# Side-chain edits at the interface of a minibinder with RelE

A helical protein surface that mixes charged and nonpolar side chains sets a binder two tasks: to cover the nonpolar groups, and to leave the neighbouring charges either paired or in water. The surface examined here belonged to the addiction module toxin RelE from an unclassified Methanosphaera, and the binder was an 86-residue minibinder. All structures and effects on binding were computed by a prediction model, not measured at the bench.

Target sequence: MYRTTFKEGFLEDTKKIKDKKSQENLKKKIEEIATILEFSPNHFKPLKKPLQGYSRVHVNDSFVLIFRVYSDDKTVDFVKYAHHDEAY

Starting binder sequence: SIEMLLKAFRKLLSILEENGIDTDNVELMYNMIQAIKVLKSEEQAKELTRELRAAIKKVKGKMSQKEINKELIKTFRKVKKELEAQ

Here is the predicted structure of the unmutated complex.
């Protein structure tokens, strides 16, 4: 699977998660994304302004996971986990 | 053998798309890939393909997209276990 990296802001976001199920779901989603990228680096379409070059996946109902794919060095960088109303 | 796995991935992806199944579903794509990763032969790849087509036939036009995704995830997990046992 792709190598995963995490921005400090993302790590701060994850510390705010209170329930174990939501933490487990997020961890699963990260693994799923990194696995899919191994087979299909372009699977996740890039967002438009203001998050050009980033991709988004829904997780835990109303939350979004924002990340950037660097296919040349097989890395995915996770930058934000937020409620969809606050992710912009 | 990586070539065999990529060929299987492209084939299964094509089947999902032909049948209007939402390939943006991350859990579905992950479970498909997990079943592909245990393939040891082209015979097993053909078996996985047949199982996917059979599963789609059972659910297509009979269930919502959300329910179809759940049923296909179950199929991939079941077939993965069966292929690992061979």

The site comprised a target helix carrying K29, E31, E32, T35, I36, E38 and F39, together with target loop residues including S40, H43 and F44. Binder helix 2 ran along this surface, and helix 1 met it near target F39. Below, target residues are labelled as such and all others belong to the binder. A script chose the edits, and each mutant was compared with its parent, the best design up to that point.

## The middle of helix 2 and its neighbours

Mutant 1 was L5->K + M29->I + I33->P. L5 had grazed target F39, M29 had rested against target I36 and H43, and I33 had covered target T35, I36 and F39. Predicted affinity decreased relative to the parent. K5 and I29 kept their predecessors' contacts, but P33 no longer reached target I36. Elsewhere, some contacts shifted and the salt bridge from K37 to target E38 disappeared. Proline lacks the backbone NH that a helix needs and may have distorted helix 2, although its effect was not isolated.

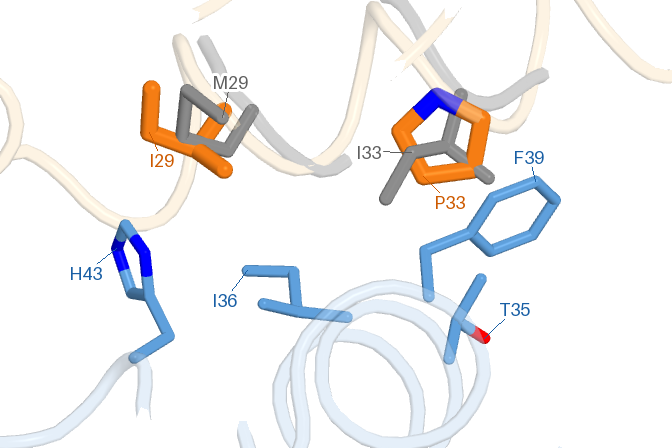
I33->P and M29->I beside target T35, I36, F39 and H43, with old side chains in gray, new ones in orange and target residues in blue. In every panel, a dashed line is a polar contact in that particular model; a bond that most other predictions lack is treated as absent in the text.

Mutant 2 carried M29->R alone, replacing the methionine that lay against target I36 and H43. Modelled binding worsened sharply, and the binder could not be placed reliably. Arginine is long and flexible like methionine, but its charged tip was probably costly to bury beside an isoleucine.

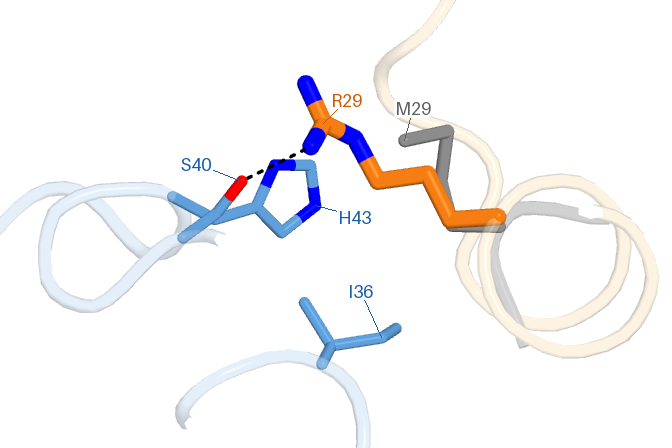
M29->R near target I36, S40 and H43.

Mutant 3 combined F9->Q + V26->H + I33->S. F9 had contacted target F39 and S40; V26, target K29, E32, I36, F44 and V57; and I33, target T35, I36 and F39. The prediction was far worse, with no dependable binding geometry. Each edit put a polar group in place of a nonpolar one, plausibly weakening the hydrophobic face along its length.

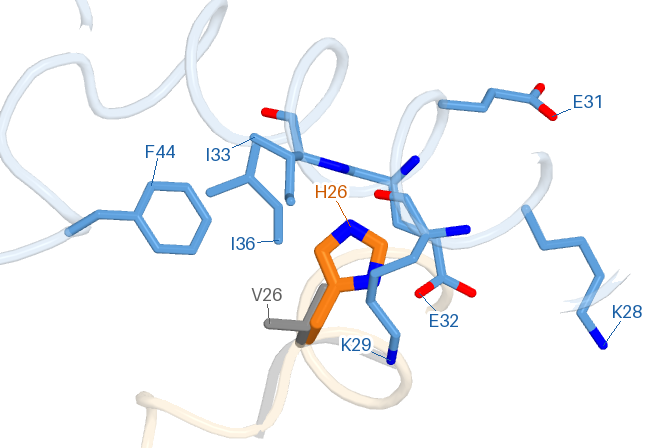
V26->H, overlaid on the parent's pose, near target K29, E32, I36 and F44.

Mutant 4 was L5->I + M29->R + I33->L, altering the light touch on target F39, the contact with target I36 and H43, and the cover over target T35, I36 and F39, respectively. Computed affinity fell steeply, and no trustworthy complex emerged. M29->R had done as much alone, so little could be learned about the accompanying conservative edits.

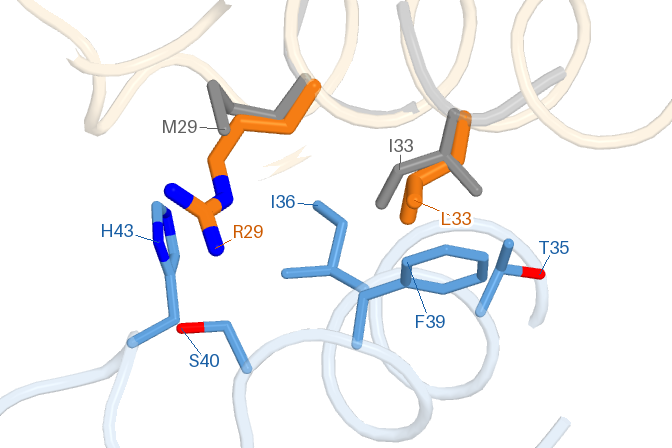
I33->L and M29->R, overlaid on the parent's pose, near target T35, I36, F39 and H43.

In mutant 5, I33->A shortened the side chain that spanned target T35, I36 and F39. Predicted binding improved, and this mutant became the parent. A33 touched only target F39, which binder I36 now also reached, while V26 lost contact with target I36 and F44. The contacts alone did not explain the gain. Alanine favors helices, and its small size may have let helix 2 settle more comfortably around the target's aromatic ring.

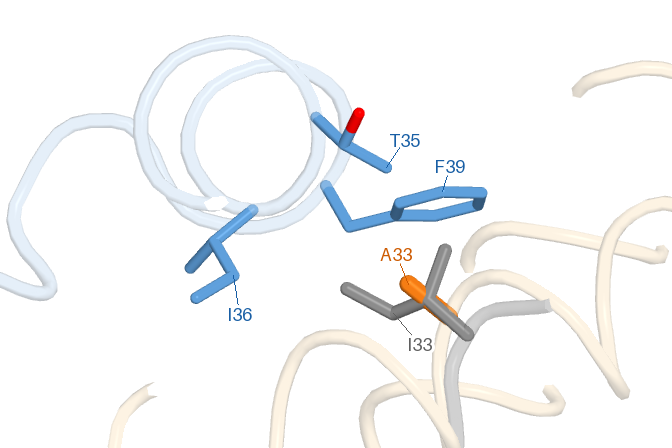
I33->A beside target T35, I36 and F39.

## The acidic stretch of the target helix and its flanks

Mutant 6, Y30->F, removed the hydroxyl from a tyrosine that, in the current parent, hydrogen-bonded to target E31 and lay against target E32 and T35. The model found essentially no difference, and the parent was retained. F30 still met target E32 and T35, and V26 gained a contact with target V57. The hydrogen bond thus appeared dispensable, perhaps because water could serve the glutamate equally well.

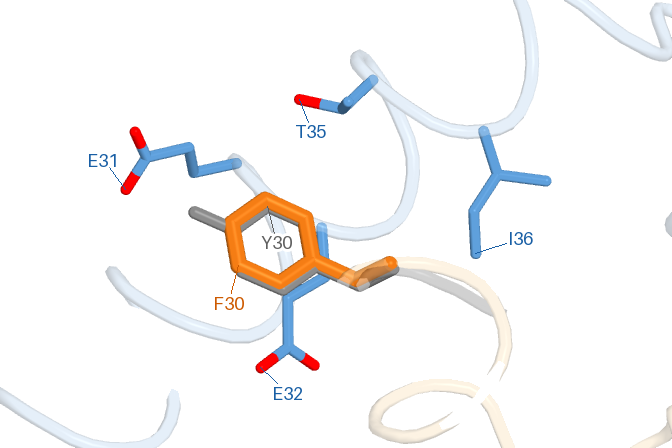
Y30->F beside target E31, E32, T35 and I36.

Mutant 7 was M29->N + Y30->H + Q34->K. M29 had contacted target I36 and H43, Y30 had engaged target E31, E32 and T35, and Q34 had brushed target T35. Expected affinity decreased greatly, and the binder's position became uncertain. Smaller, more polar residues at 29 and 30 probably covered the target helix poorly, though the edits could not be separated.

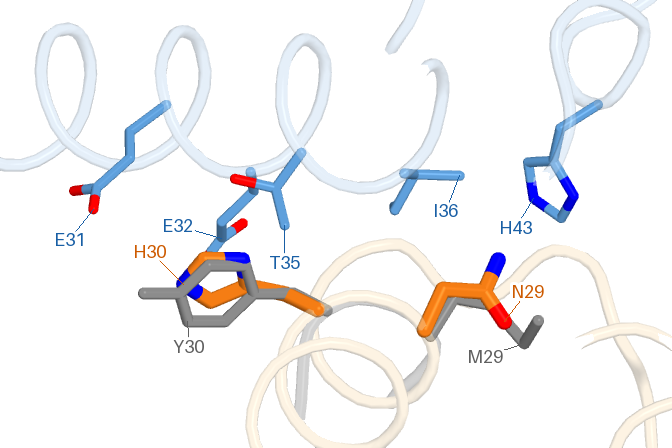
Y30->H and M29->N, overlaid on the parent's pose, near target E31, E32, T35, I36 and H43.

Mutant 8 joined L6->F + E27->D + I36->L. Binder L6 and I36 had both rested on target F39, whereas E27 had only skimmed target E32. Binding was predicted to worsen severely, and no reliable pose was obtained. These edits preserved chemical class, suggesting that shape around target F39 mattered, although aspartate's weaker helix preference could also have contributed.

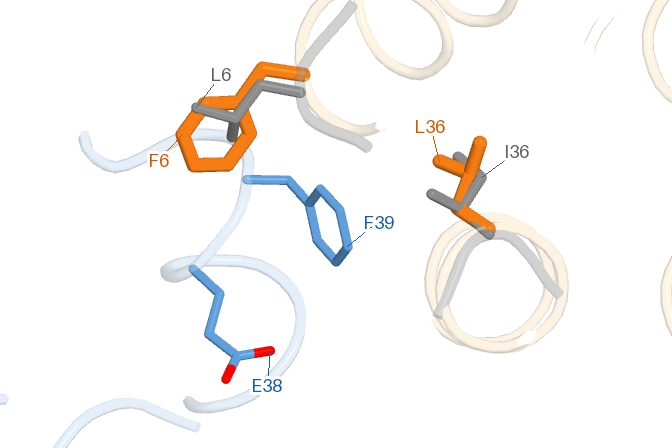
L6->F and I36->L near target E38 and F39.

Mutant 9 was L5->K + V26->T + Y30->F. L5 had been marginally in contact with target F39, V26 had lain against target K29 and E32, and Y30 had met target E32 and T35 while hydrogen-bonding to target E31. The prediction was better, and all three edits were carried forward. T26 hydrogen-bonded to target K29 and E32 and also reached target I36 and F44. F30 lay along target E31, E32 and T35, and K5 remained peripheral. Threonine keeps valine's branched shape while offering a hydroxyl to charged neighbours, making it a plausible source of the gain, but it was not tested alone.

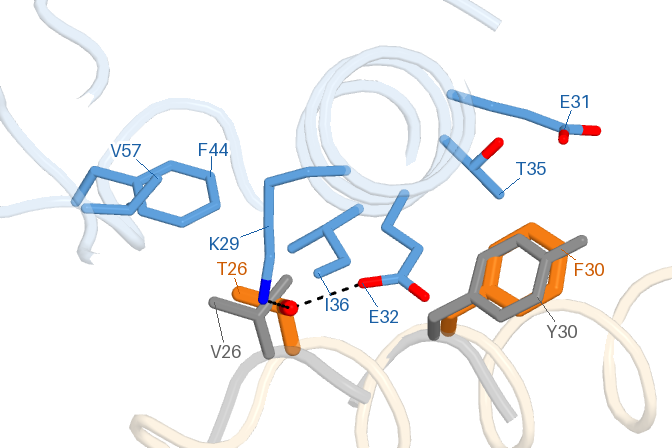
V26->T and Y30->F among target K29, E31, E32, T35, I36 and F44.

## The target loop around H43

Mutant 10 introduced M29->E at the position facing target I36 and H43. Modelled affinity dropped far below the parent's. E29 touched the same residues and L13 gained a contact with target H43, but the backbone hydrogen bond from T23 to that histidine was lost. With both charges now disfavored at 29, the likely penalty was burial of a charged group against a largely nonpolar surface. Keeping a contact did not ensure suitable chemistry.

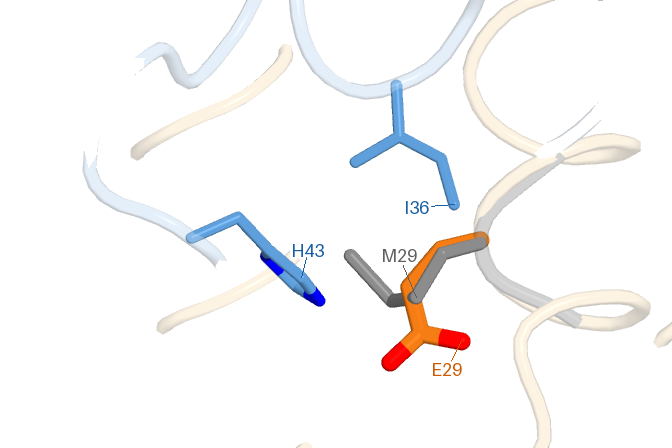
M29->E beside target I36 and H43.

Mutant 11 was T23->V + T26->P + M29->I. T23 had made the backbone hydrogen bond to target H43, T26 had bonded to target K29 and E32 and touched target I36 and F44, and M29 had met target I36 and H43. Computed binding worsened greatly. V23 kept the backbone bond and I29 kept methionine's partners, but P26 formed no hydrogen bonds and contacted only target K29 and V57. Loss of the threonine's interactions was the most visible explanation, although branched isoleucine may also have fitted poorly at 29.

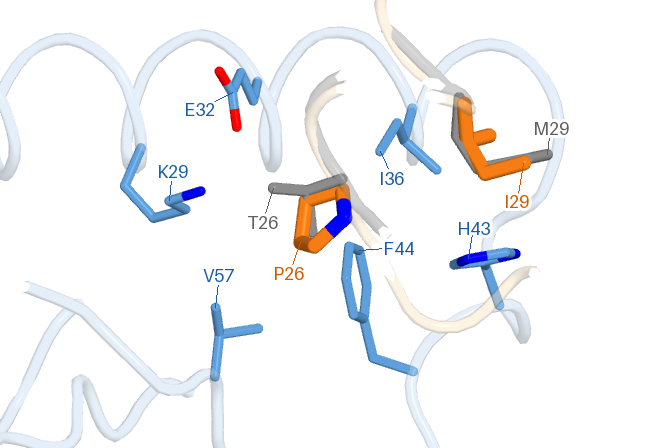
T26->P and M29->I near target K29, E32, I36, H43, F44 and V57.

## Around target F39 and E38

Mutant 12 combined L6->A + F9->W + A33->I. All three original residues had touched target F39, and F9 had also met target S40. The predicted outcome was worse. A6 made no persistent target contact, W9 kept phenylalanine's partners, and I33 again spanned target T35, I36 and F39. The salt bridge from K37 to target E38 was lost. The decline agreed with the earlier preference for alanine at 33, though the helix 1 edits may have shared the cost.

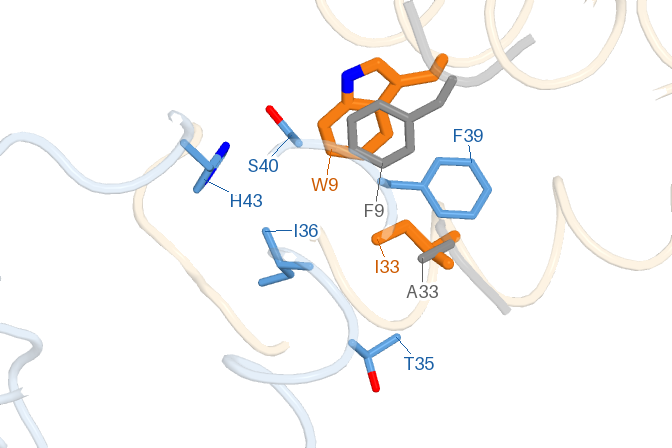
A33->I and F9->W near target T35, I36, F39, S40 and H43.

Mutant 13 was F30->L + A33->Q + K37->L. F30 had covered target E31, E32 and T35, A33 had touched target F39, and K37 had contacted that ring while pairing with target E38. Predicted affinity decreased drastically, leaving no well-defined complex. Removing an aromatic ring, enlarging position 33 and deleting a paired charge could each have contributed.

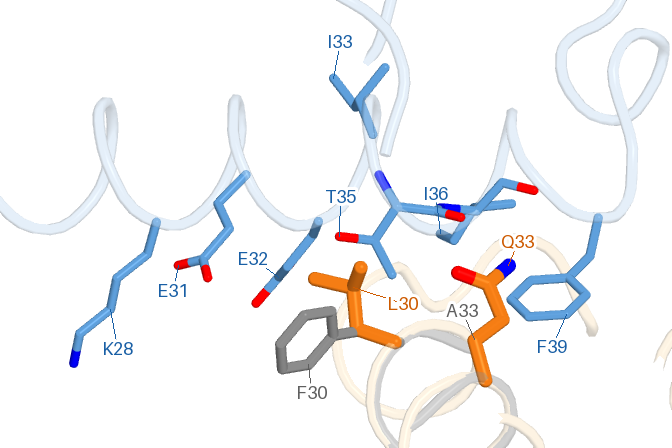
F30->L and A33->Q, overlaid on the parent's pose, near target E31, E32, T35, I36 and F39.

Mutant 14 carried L6->Y + F30->L + I36->Y. Binder L6 and I36 had flanked target F39, and F30 had lain over target E31, E32 and T35. Expected binding worsened by a wide margin, and the model could not settle on a pose. The tyrosines may have crowded target F39, while leucine may have covered the target helix less well than a flat ring.

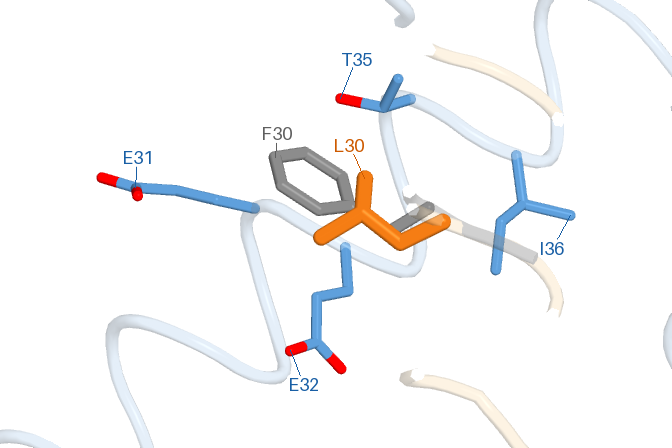
F30->L beside target E31, E32, T35 and I36.

Mutant 15 was F9->L + M29->F + K37->T. F9 had met target F39 and S40, M29 had met target I36 and H43, and K37 had engaged target E38 and F39. The computed result was far worse, with no credible placement of the binder. Threonine could not form the salt bridge, and rigid phenylalanine may not have fitted where methionine could bend, but no single cause was established.

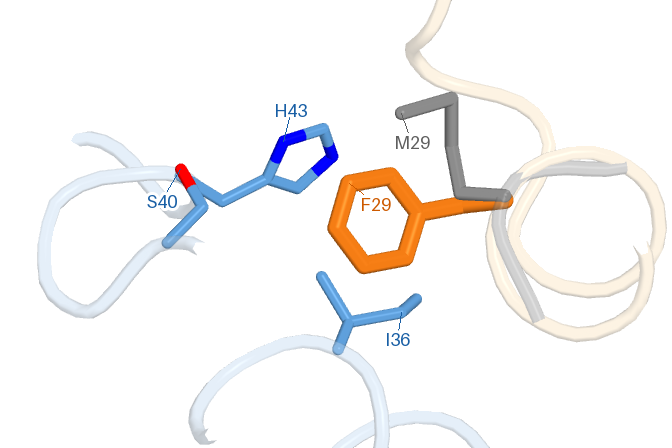
M29->F, overlaid on the parent's pose, near target I36, S40 and H43.

Mutant 16 combined I2->M + L6->K + K37->R. I2 had lacked a stable target contact, L6 had rested on target F39, and K37 had touched that ring and paired with target E38. Predicted affinity increased, and the mutant became the parent. M2 reached target E38 and F39, both K5 and K6 lay against target F39, and R37 kept lysine's interactions. Long, flexible side chains could plausibly lay their nonpolar segments on the ring while keeping any charged tips exposed or paired. The gain belonged to the edits as a set.

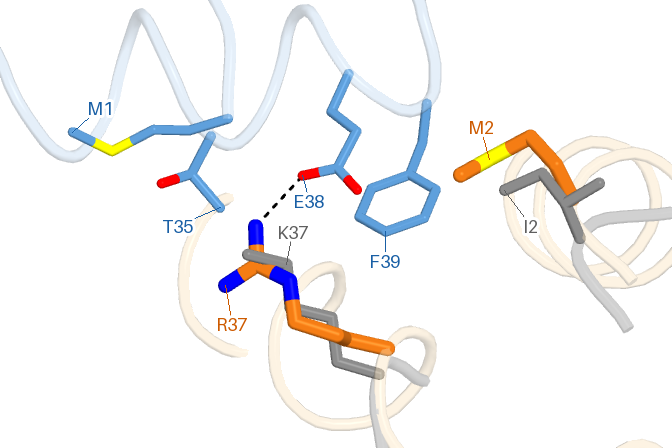
K37->R and I2->M near target M1, T35, E38 and F39.

Mutant 17, R37->F, replaced the arginine that paired with target E38 and lay against target F39. Modelled binding worsened. F37 still touched target F39, but the salt bridge was gone and K6 lost its contact with the ring. An aromatic contact apparently did not compensate for leaving the glutamate without its partner.

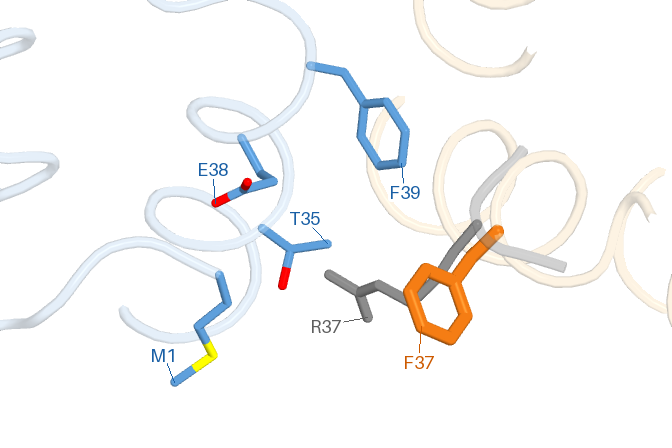
R37->F near target M1, T35, E38 and F39.

Mutant 18 was K5->W + E27->G + A33->N. K5 and A33 had contacted target F39, and E27 had been at the fringe of target E32. The prediction was far worse, and the bound arrangement was unresolved. Glycine and asparagine may have destabilized helix 2, and the larger residues at 5 and 33 may have crowded the ring.

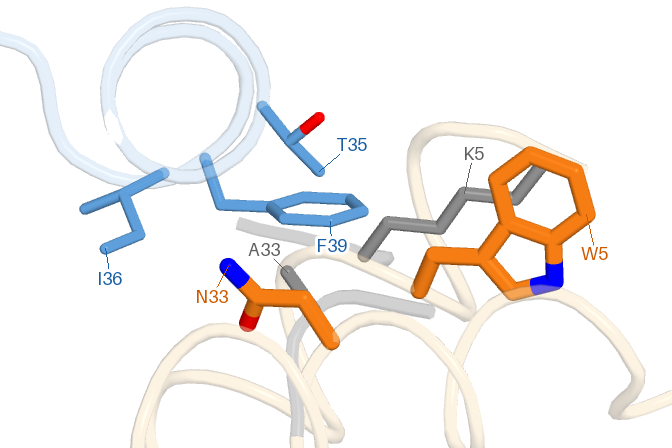
A33->N and K5->W, overlaid on the parent's pose, near target T35, I36 and F39.

## The interface as a whole

The best design was mutant 16, which carried I2->M + L5->K + L6->K + V26->T + Y30->F + I33->A + K37->R relative to the start. Its predicted binding was far better than the starting design's, and its interface was modelled with confidence.

Final binder sequence: SMEMKKKAFRKLLSILEENGIDTDNTELMFNMAQAIRVLKSEEQAKELTRELRAAIKKVKGKMSQKEINKELIKTFRKVKKELEAQ

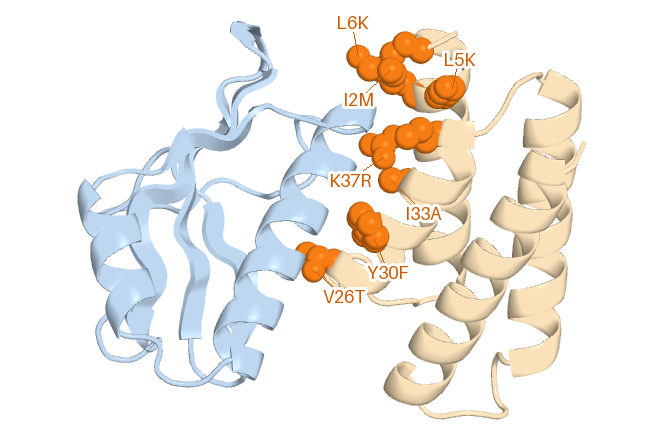
The final complex, with the target in pale blue, the binder in pale orange and side chains that differ from the start as orange spheres.

The predictions favored surrounding target F39 with binder M2, K5, K6, F9, A33, I36 and R37. Alanine was preferred to isoleucine at 33 despite touching less of the target, and at 37 a long basic side chain able to pair with target E38 was preferred to an aromatic one. Against target I36 and H43, they favored flexible, uncharged methionine at 29, with the backbone of residue 23 also bonding to the histidine. Position 30 accepted either phenylalanine or tyrosine over target E32 and T35. Threonine at 26 supplied a compact hydrogen-bonding partner for target K29 and E32, although its support came from a combined mutant.

The clearest things to avoid, according to the predictions, were a charge of either sign at 29 and loss of the salt bridge at 37. On evidence from combined edits only, the predictions also disfavored proline or glycine in helix 2, polar residues at 33, loss of the ring at 9 or 30, and added aromatic bulk around target F39.